# Side-chain changes in a nanobody designed against Lupinus albus self-incompatibility S1

The starting design was a 123-residue nanobody (VHH), modelled with its three CDR loops against a mostly β-strand surface of the plant self-incompatibility S1 protein from Lupinus albus. All structures and binding effects described here were computed rather than measured.

Target sequence: MCSSNKGRVLLLLLVLACLNSSPNHEAEAINILSIVIHNNLPSGSQFYFTSDLVKDKYFLQPGQTFGKLANFEARDCTMVYNYVCAKLFLYDPKTDSGHNKVFWSVRKDGIYRSWDDSNWEKKTGWDSTC

Starting nanobody: QVQLVESGGGLVQAGGSLRLSCAASGRTFSIFAMGWFRQAPGKERESVAAITLEYGLTHYADSVKGRFTISRDNSKNTVYLQMNSLKPEDTAVYYCAADLEFNSGRWVNPDYWGQGTQVTVSS

The two are predicted to dock like this:
């Protein structure tokens, strides 16, 4: 919210016009990306991922959520669900710029991405080999 | 380094309320989540509540759900634990904790700890 001291109508109008005409790019948090991974697999599923965000295999149980702050660099990830796997970018600056939050939902039928934790897009299914 | 300072502990009657505060200082830009653990005499330390600073995602131990509320004020790098309907079994030293990452189901090894504040609930 762009709020200024009351009493300067011209200054307020200039601030409001700036906010209204600014592209969403100005709201980008400098060097702070939030990466969240929800494990929405069925109970009893085995799941882990590998990425430079974590050491070794990171195990996450069904119903649990992982989160971490990172910079805006490309983030490779391999996700493993029982005996299938998927490779993806948790964040790719070439296609994802303008977003300072990314949410992932790991599901039985594949892996979904959201920018707001509400609207989901399937990004990949599961493969037998990675 | 990150330093965590708790306040707000004390003695309260069963059914009462307390509000704990934890202020973070130092290199706070790397903290993803903050929250609270507690340790009663003769018991293992257990997680109580956690909140992610950027998004406000929360997690609560089953024993405190509906009675405790965690909140944050990012402008002060401070988190709060509002403890309502307190029971004698809530008696413990409460530790603020901060973590560079978050896991909703196994928050057992936070990166930073406060010194603790005593909460005593008399019957």
């Amino acid at each position: 919210m762009c709020s200024s001291n009351k009493g300067r109508v011209l200054l307020l109008l200039l601030v409001l016009a700036c906010l209204n005409s600014s592209p969403n790019h100005e709201a980008e948090a400098i060097n702070i990306l939030s990466i969240v991974i929800h494990n929405n697999l069925p109970s009893g599923s085995q799941f882990y991922f590998t990425s430079d965000l974590v050491k070794d295999k990171y195990f996450l149980q069904p119903g649990q959520t992982f989160g971490k702050l990172a910079n805006f660099e490309a983030r490779d990830c391999t996700m493993v669900y029982n005996y299938v796997c998927a490779k993806l970018f948790l964040y790719d600056p070439k296609t994802d710029s303008g977003h300072n939050k990314v949410f992932w939902s790991v599901r039985k039928d594949g892996i979904y991405r959201s920018w707001d934790d509400s609207n989901w897009e399937k990004k990949t299914g599961w493969d037998s080999t990675c | 380094q990150v330093q965590l300072v708790e306040s707000g502990g004390g003695l309260v009657q069963a059914g009462g309320s307390l509000r704990l505060s934890c202020a973070a200082s130092g290199r706070t830009f790397s903290i993803f989540a903050m929250g609270w653990f507690r340790q009663a005499p003769g018991k293992e330390r257990e997680s109580v509540a956690a909140i992610t600073l950027e998004y406000g995602l929360t997690h609560y131990a089953d024993s405190v759900k509906g009675r405790f509320t965690i909140s944050r004020d990012n402008s002060k790098n401070t988190v709060y634990l509002q403890m309502n309907s307190l029971k004698p079994e809530d008696t413990a030293v409460y530790y603020c904790a901060a973590d560079l990452e978050f896991n909703s189901g196994r928050w057992v090894n936070p990166d930073y700890w406060g010194q603790g504040t005593q909460v005593t609930v008399s019957s």

Residues are numbered sequentially along each chain, not by an antibody scheme. The binder's CDR3 ran beside a target strand, with backbone hydrogen bonds from F102 to target G67 and from S104 to target T65. In the same loop, E101 lay against target F66 and formed a salt bridge with target K68, while N103 hydrogen-bonded to target Y58 and R106 rested against it. In CDR1, F32 covered target G67, K68 and L69. In CDR2, Y55 met target S34, V36, K101 and F103.

Each mutant carried one change to the binder and was compared with the baseline, the best design up to that point.

## 1. F32D

Given F32D, the model expected diminished binding. The CDR1 phenylalanine had covered target G67, K68 and L69, whereas the aspartate mutant could not be placed reliably on the target. A short, charged side chain was probably a poor substitute for a nonpolar ring there. F32 was retained.

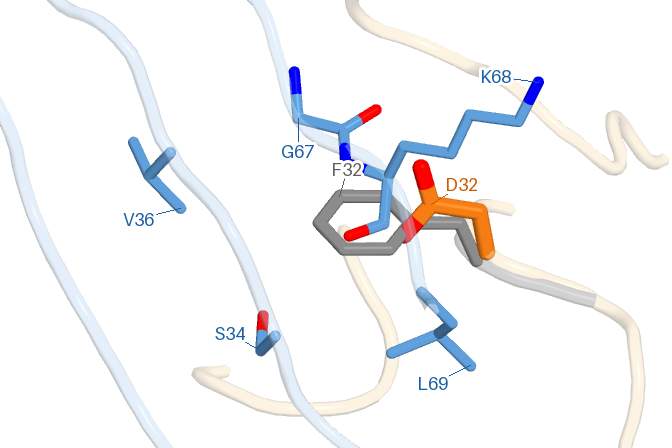
F32D laid onto the earlier pose, with the old side chain in gray, the new one in orange and target S34, V36 and G67–L69 in blue. In every panel, a dashed line is a polar contact in that particular model; the discussion ignores those that don't recur across predictions.

## 2. L100P

In silico, L100P raised affinity by a large margin. The CDR3 leucine had only grazed target K68 and L69. Proline sat against L69 and formed a backbone hydrogen bond with it, extending the pairing along the strand. Its ring restricts the backbone and may have held the loop in a suitable shape.

The pose also shifted. Binder E54 gained a salt bridge with target K101 and binder L57 reached target T65, while F32 lost contact with target K68 and F102 no longer nestled against target G67. This mutant became the baseline.

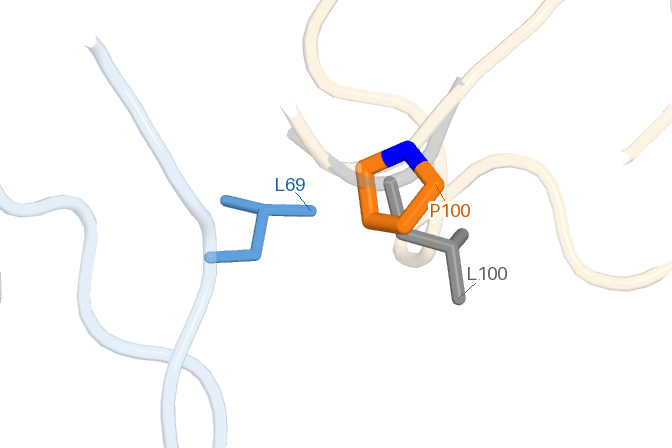
L100P beside target L69, with the old binder laid onto the new pose.

## 3. S104T

S104T was a clear loser for predicted binding, falling far below the baseline. Threonine kept the CDR3 serine's hydrogen bonds to the backbone of target T65 and added close contact with that residue. These contacts did not explain the loss, and the change was not adopted.

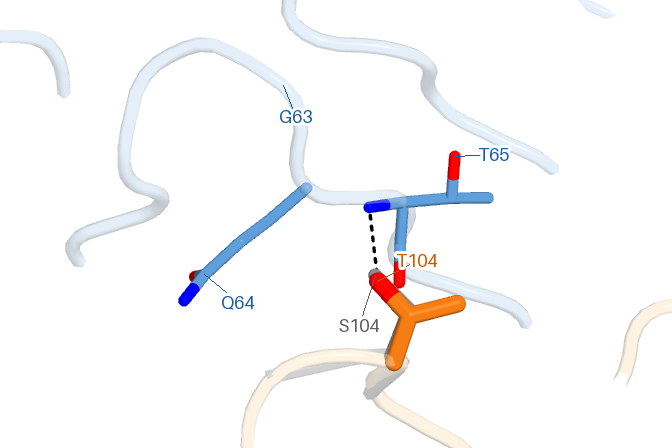
S104T beside target G63, Q64 and T65.

## 4. F102G

F102G was computed to be strongly affinity-reducing. In the baseline, this CDR3 residue's only steady contact was a backbone hydrogen bond with target G67. Glycine could in principle make the same bond, yet the mutant had no dependable pose. The phenyl ring may therefore have supported the loop's shape, and F102 stayed.

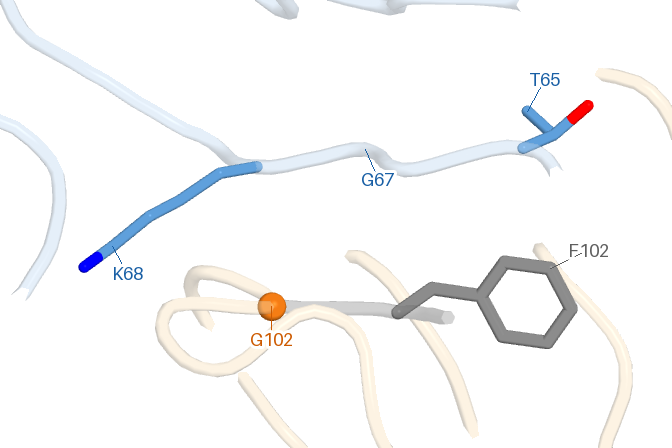
F102G laid onto the earlier pose near target T65, G67 and K68.

## 5. T52S

Mutant T52S showed enhanced binding in the model. Neither threonine nor serine at this CDR2 position touched the target consistently. Elsewhere, binder F32 regained contact with target K68, and P100 lost its close fit against target L69 while keeping the backbone bond. Removing a methyl group may have let the loops settle differently, an indirect effect. T52S joined L100P in the baseline.

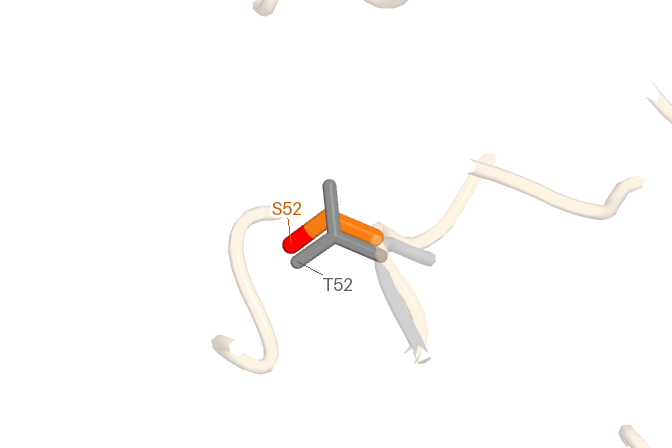
T52S, with no target residue close enough to be drawn.

## 6. S104T

Given S104T on the baseline that now contained S52, the model expected improved binding. As in mutant 3, threonine preserved the hydrogen bonds to the backbone of target T65 and added contact with that residue, presumably through its methyl group.

The local contacts thus did not account for the opposite outcomes. The backgrounds differed only by T52S, suggesting that the effect depended on the surrounding loops, although variability in the prediction could not be excluded. T104 was carried forward.

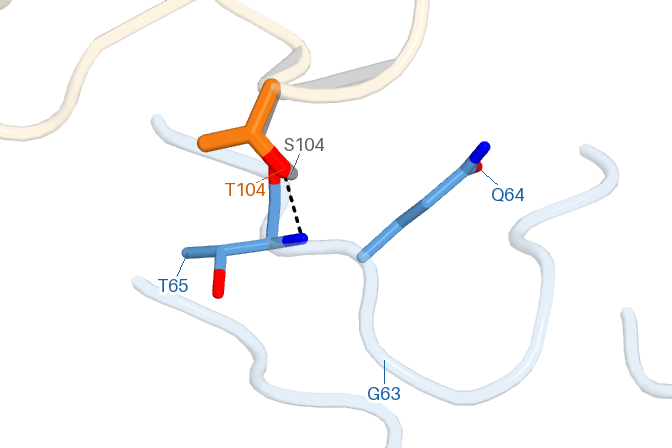
S104T in the S52 background, beside target G63, Q64 and T65.

## 7. F102Y

In silico, F102Y lowered affinity sharply. The baseline's backbone bond to target G67 gave way to an uncertain pose, although tyrosine adds only a hydroxyl group. An aromatic ring alone was evidently insufficient, perhaps because its tip had no room for a polar group. F102 was kept.

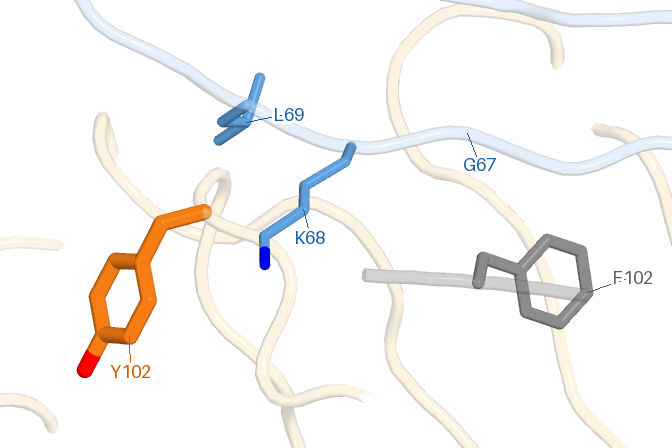
F102Y laid onto the earlier pose near target G67, K68 and L69.

## 8. Y55T

Y55T came out far behind the baseline in predicted binding. The CDR2 tyrosine had hydrogen-bonded to target S34 and lain across target S34, V36, K101 and F103. Threonine retained only V36, and a new contact between binder E54 and target S34 did not compensate. The short, β-branched side chain may have fitted this site poorly. The change was rejected.

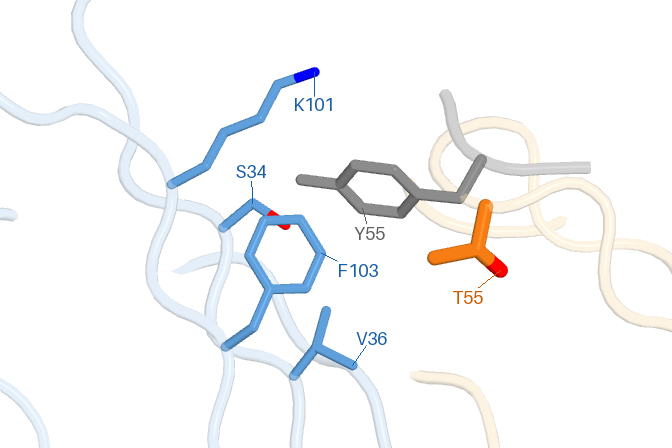
Y55T facing target S34, V36, K101 and F103.

## 9. F32L

F32L was computed to be affinity-reducing. Leucine still met target G67, K68 and L69 but missed V36, which phenylalanine reached in this baseline. Binder F102 gained contact with target T65, F66 and G67, while binder Y55 drew back from target S34 and K101. Hydrophobicity alone seemed insufficient without the ring's reach and flat shape, so F32 remained.

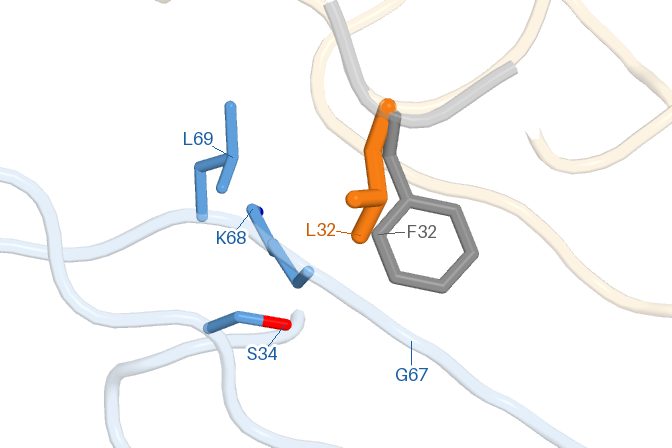
F32L near target S34 and G67–L69, with the old binder laid onto the new pose.

## 10. E101V

Mutant E101V showed greatly diminished binding in the model. Valine still lay against target F66 and K68 but could not form the glutamate's salt bridge with K68. Binder F32 also lost target V36, and P100 lost its backbone bond to target L69. The charge pair probably helped to hold the neighbouring contacts in place, and the glutamate was retained.

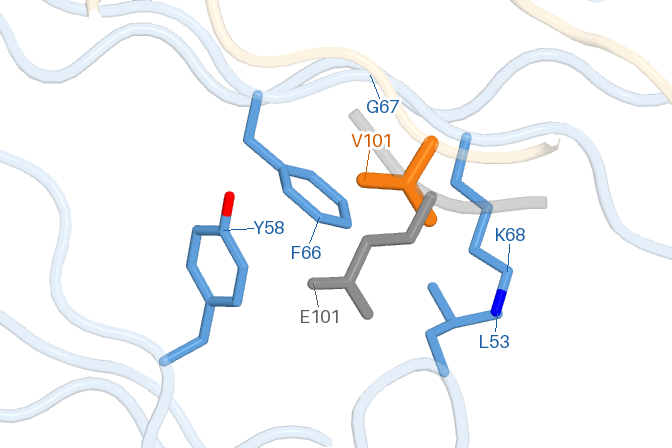
E101V among target L53, Y58, F66, G67 and K68.

## 11. N103R

Given N103R, the model expected much weaker binding. The CDR3 asparagine had hydrogen-bonded to Y58 in a target loop, but with arginine no reliable complex emerged. A long, positively charged side chain may have been unable to reproduce the short amide's bonding geometry. The baseline was unchanged.

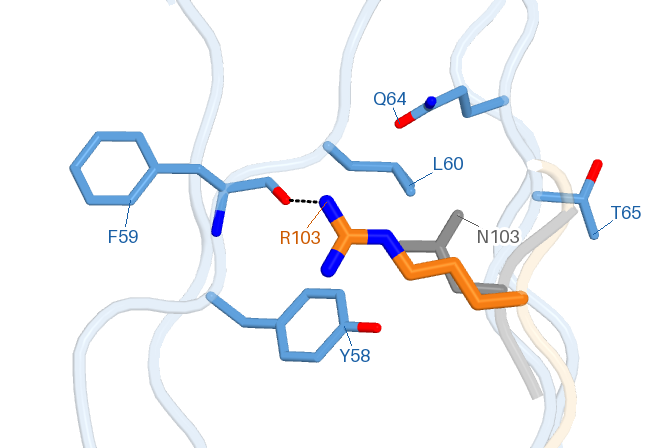
N103R near target Y58, F59, L60, Q64 and T65.

## 12. E101K

In silico, E101K lowered affinity severely. Glutamate had touched target F66 and paired with target K68, whereas the lysine mutant found no trustworthy pose. The reversal would have set like charges together. Along with E101V, this suggested a need for an acidic side chain, and the change was discarded.

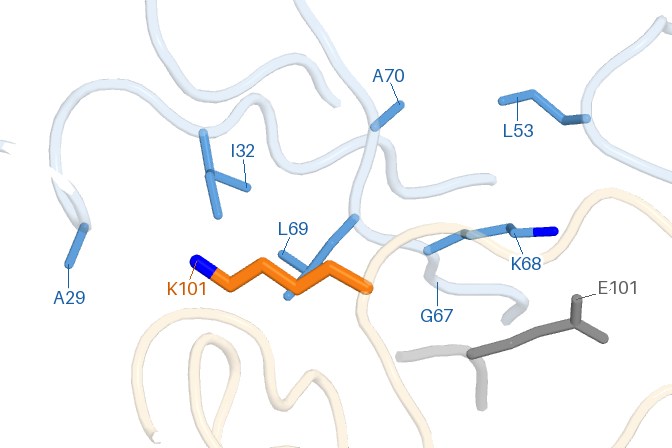
E101K laid onto the earlier pose, with target residues including L53 and G67–A70.

## 13. F102L

F102L lost heavily to the baseline in predicted binding. Phenylalanine's backbone had bonded to target G67, but leucine, like glycine and tyrosine, left the pose unresolved. Target contacts did not explain such selectivity, which may have reflected a precise fit of the ring within the binder. F102 again stayed.

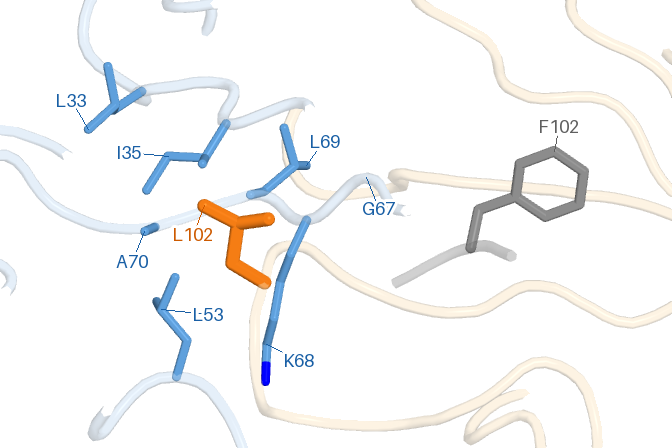
F102L laid onto the earlier pose, with target residues including L33, I35 and G67–A70.

## 14. F29Y

F29Y was computed to be roughly affinity-neutral. The CDR1 phenylalanine had only brushed target E28, I32 and L69, and tyrosine made similarly faint contact with I32 and L69. This position appeared peripheral enough to tolerate a hydroxyl group without profiting from it. The baseline kept F29.

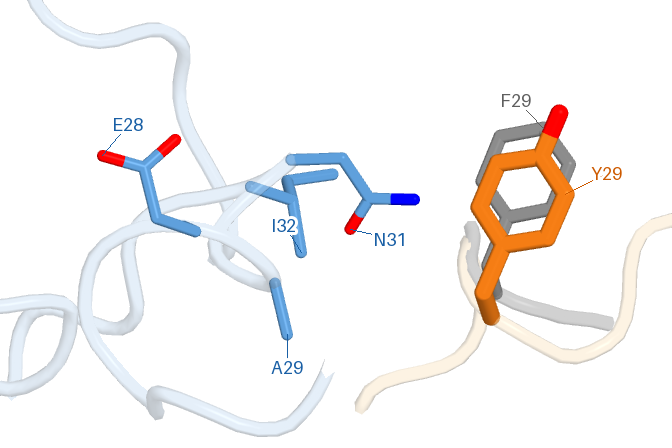
F29Y near target E28, A29, N31 and I32.

## 15. Y55Q

Mutant Y55Q showed roughly preserved binding in the model. Glutamine nevertheless lacked the tyrosine's hydrogen bond to target S34 and its contact with target K101, and only skimmed target S34, V36 and F103.

The contacts did not explain this tolerance, which argued against blaming the Y55T result simply on loss of the ring. A longer side chain without β-branching may have been enough. With no gain predicted, Y55 was retained.

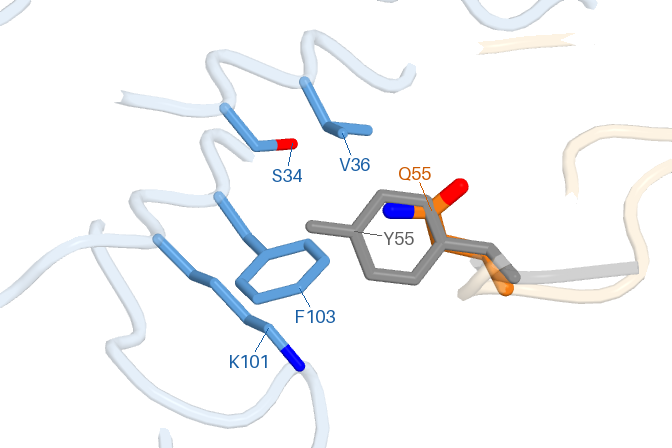
Y55Q facing target S34, V36, K101 and F103.

## 16. F32Y

Given F32Y, the model expected greatly diminished binding. Tyrosine kept target G67 and L69 but lost V36 and K68, and binder Y55 lost both its hydrogen bond and its close contact with target S34. The hydroxyl may have displaced the ring and disturbed the adjacent CDR2 site. Phenylalanine, also preferred over aspartate and leucine, was kept.

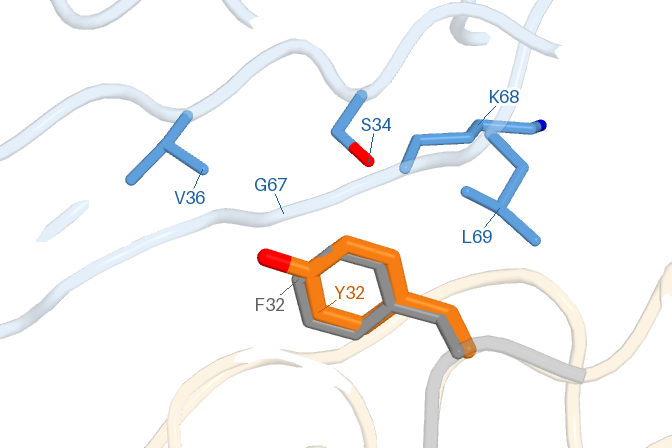
F32Y among target S34, V36, G67, K68 and L69.

## 17. P100W

In silico, P100W lowered affinity steeply. Proline had formed a backbone hydrogen bond with target L69, whereas the tryptophan mutant could not be positioned with confidence. Since leucine had also fared much worse than proline, the site seemed to favor a compact, constrained residue over hydrophobic bulk. P100 was retained.

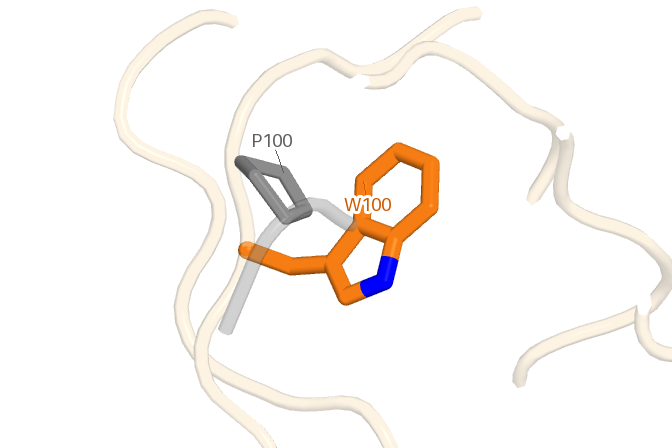
P100W, with no target residue close enough to be drawn.

## The final design and the target's preferences

The best design overall was mutant 6, which carried T52S, L100P and S104T. Its modelled interface was confident, and its predicted binding was far better than that of the start.

Final nanobody: QVQLVESGGGLVQAGGSLRLSCAASGRTFSIFAMGWFRQAPGKERESVAAISLEYGLTHYADSVKGRFTISRDNSKNTVYLQMNSLKPEDTAVYYCAADPEFNTGRWVNPDYWGQGTQVTVSS

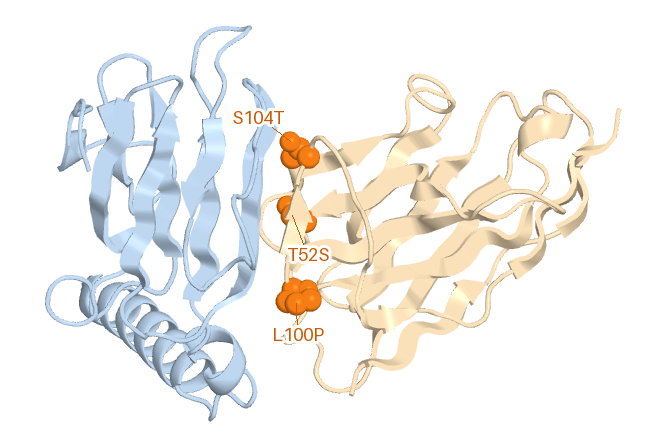
The whole final complex, with the target in pale blue, the binder in pale orange and the side chains that differ from the start as orange spheres.

The predictions favored a CDR3 paired backbone to backbone with the target strand, through binder P100 to target L69, F102 to G67 and T104 to T65. Along that loop, they preferred a rigid proline at 100, an acid at 101 facing target K68, phenylalanine at 102 and a short amide at 103 for target Y58. Threonine at 104 was favored only alongside serine at 52.

Outside CDR3, the models favored phenylalanine at binder position 32, spanning target V36 and G67–L69. Position 55 accepted tyrosine or glutamine, and position 29 accepted phenylalanine or tyrosine. Binder E54 paired with target K101 and binder L57 touched target T65, though neither position was varied.

The predictions argued against bulk at binder position 100, loss or reversal of the charge at 101, arginine at 103 and threonine at 55. They also disfavored every replacement tried for F32 and F102, even one as conservative as tyrosine.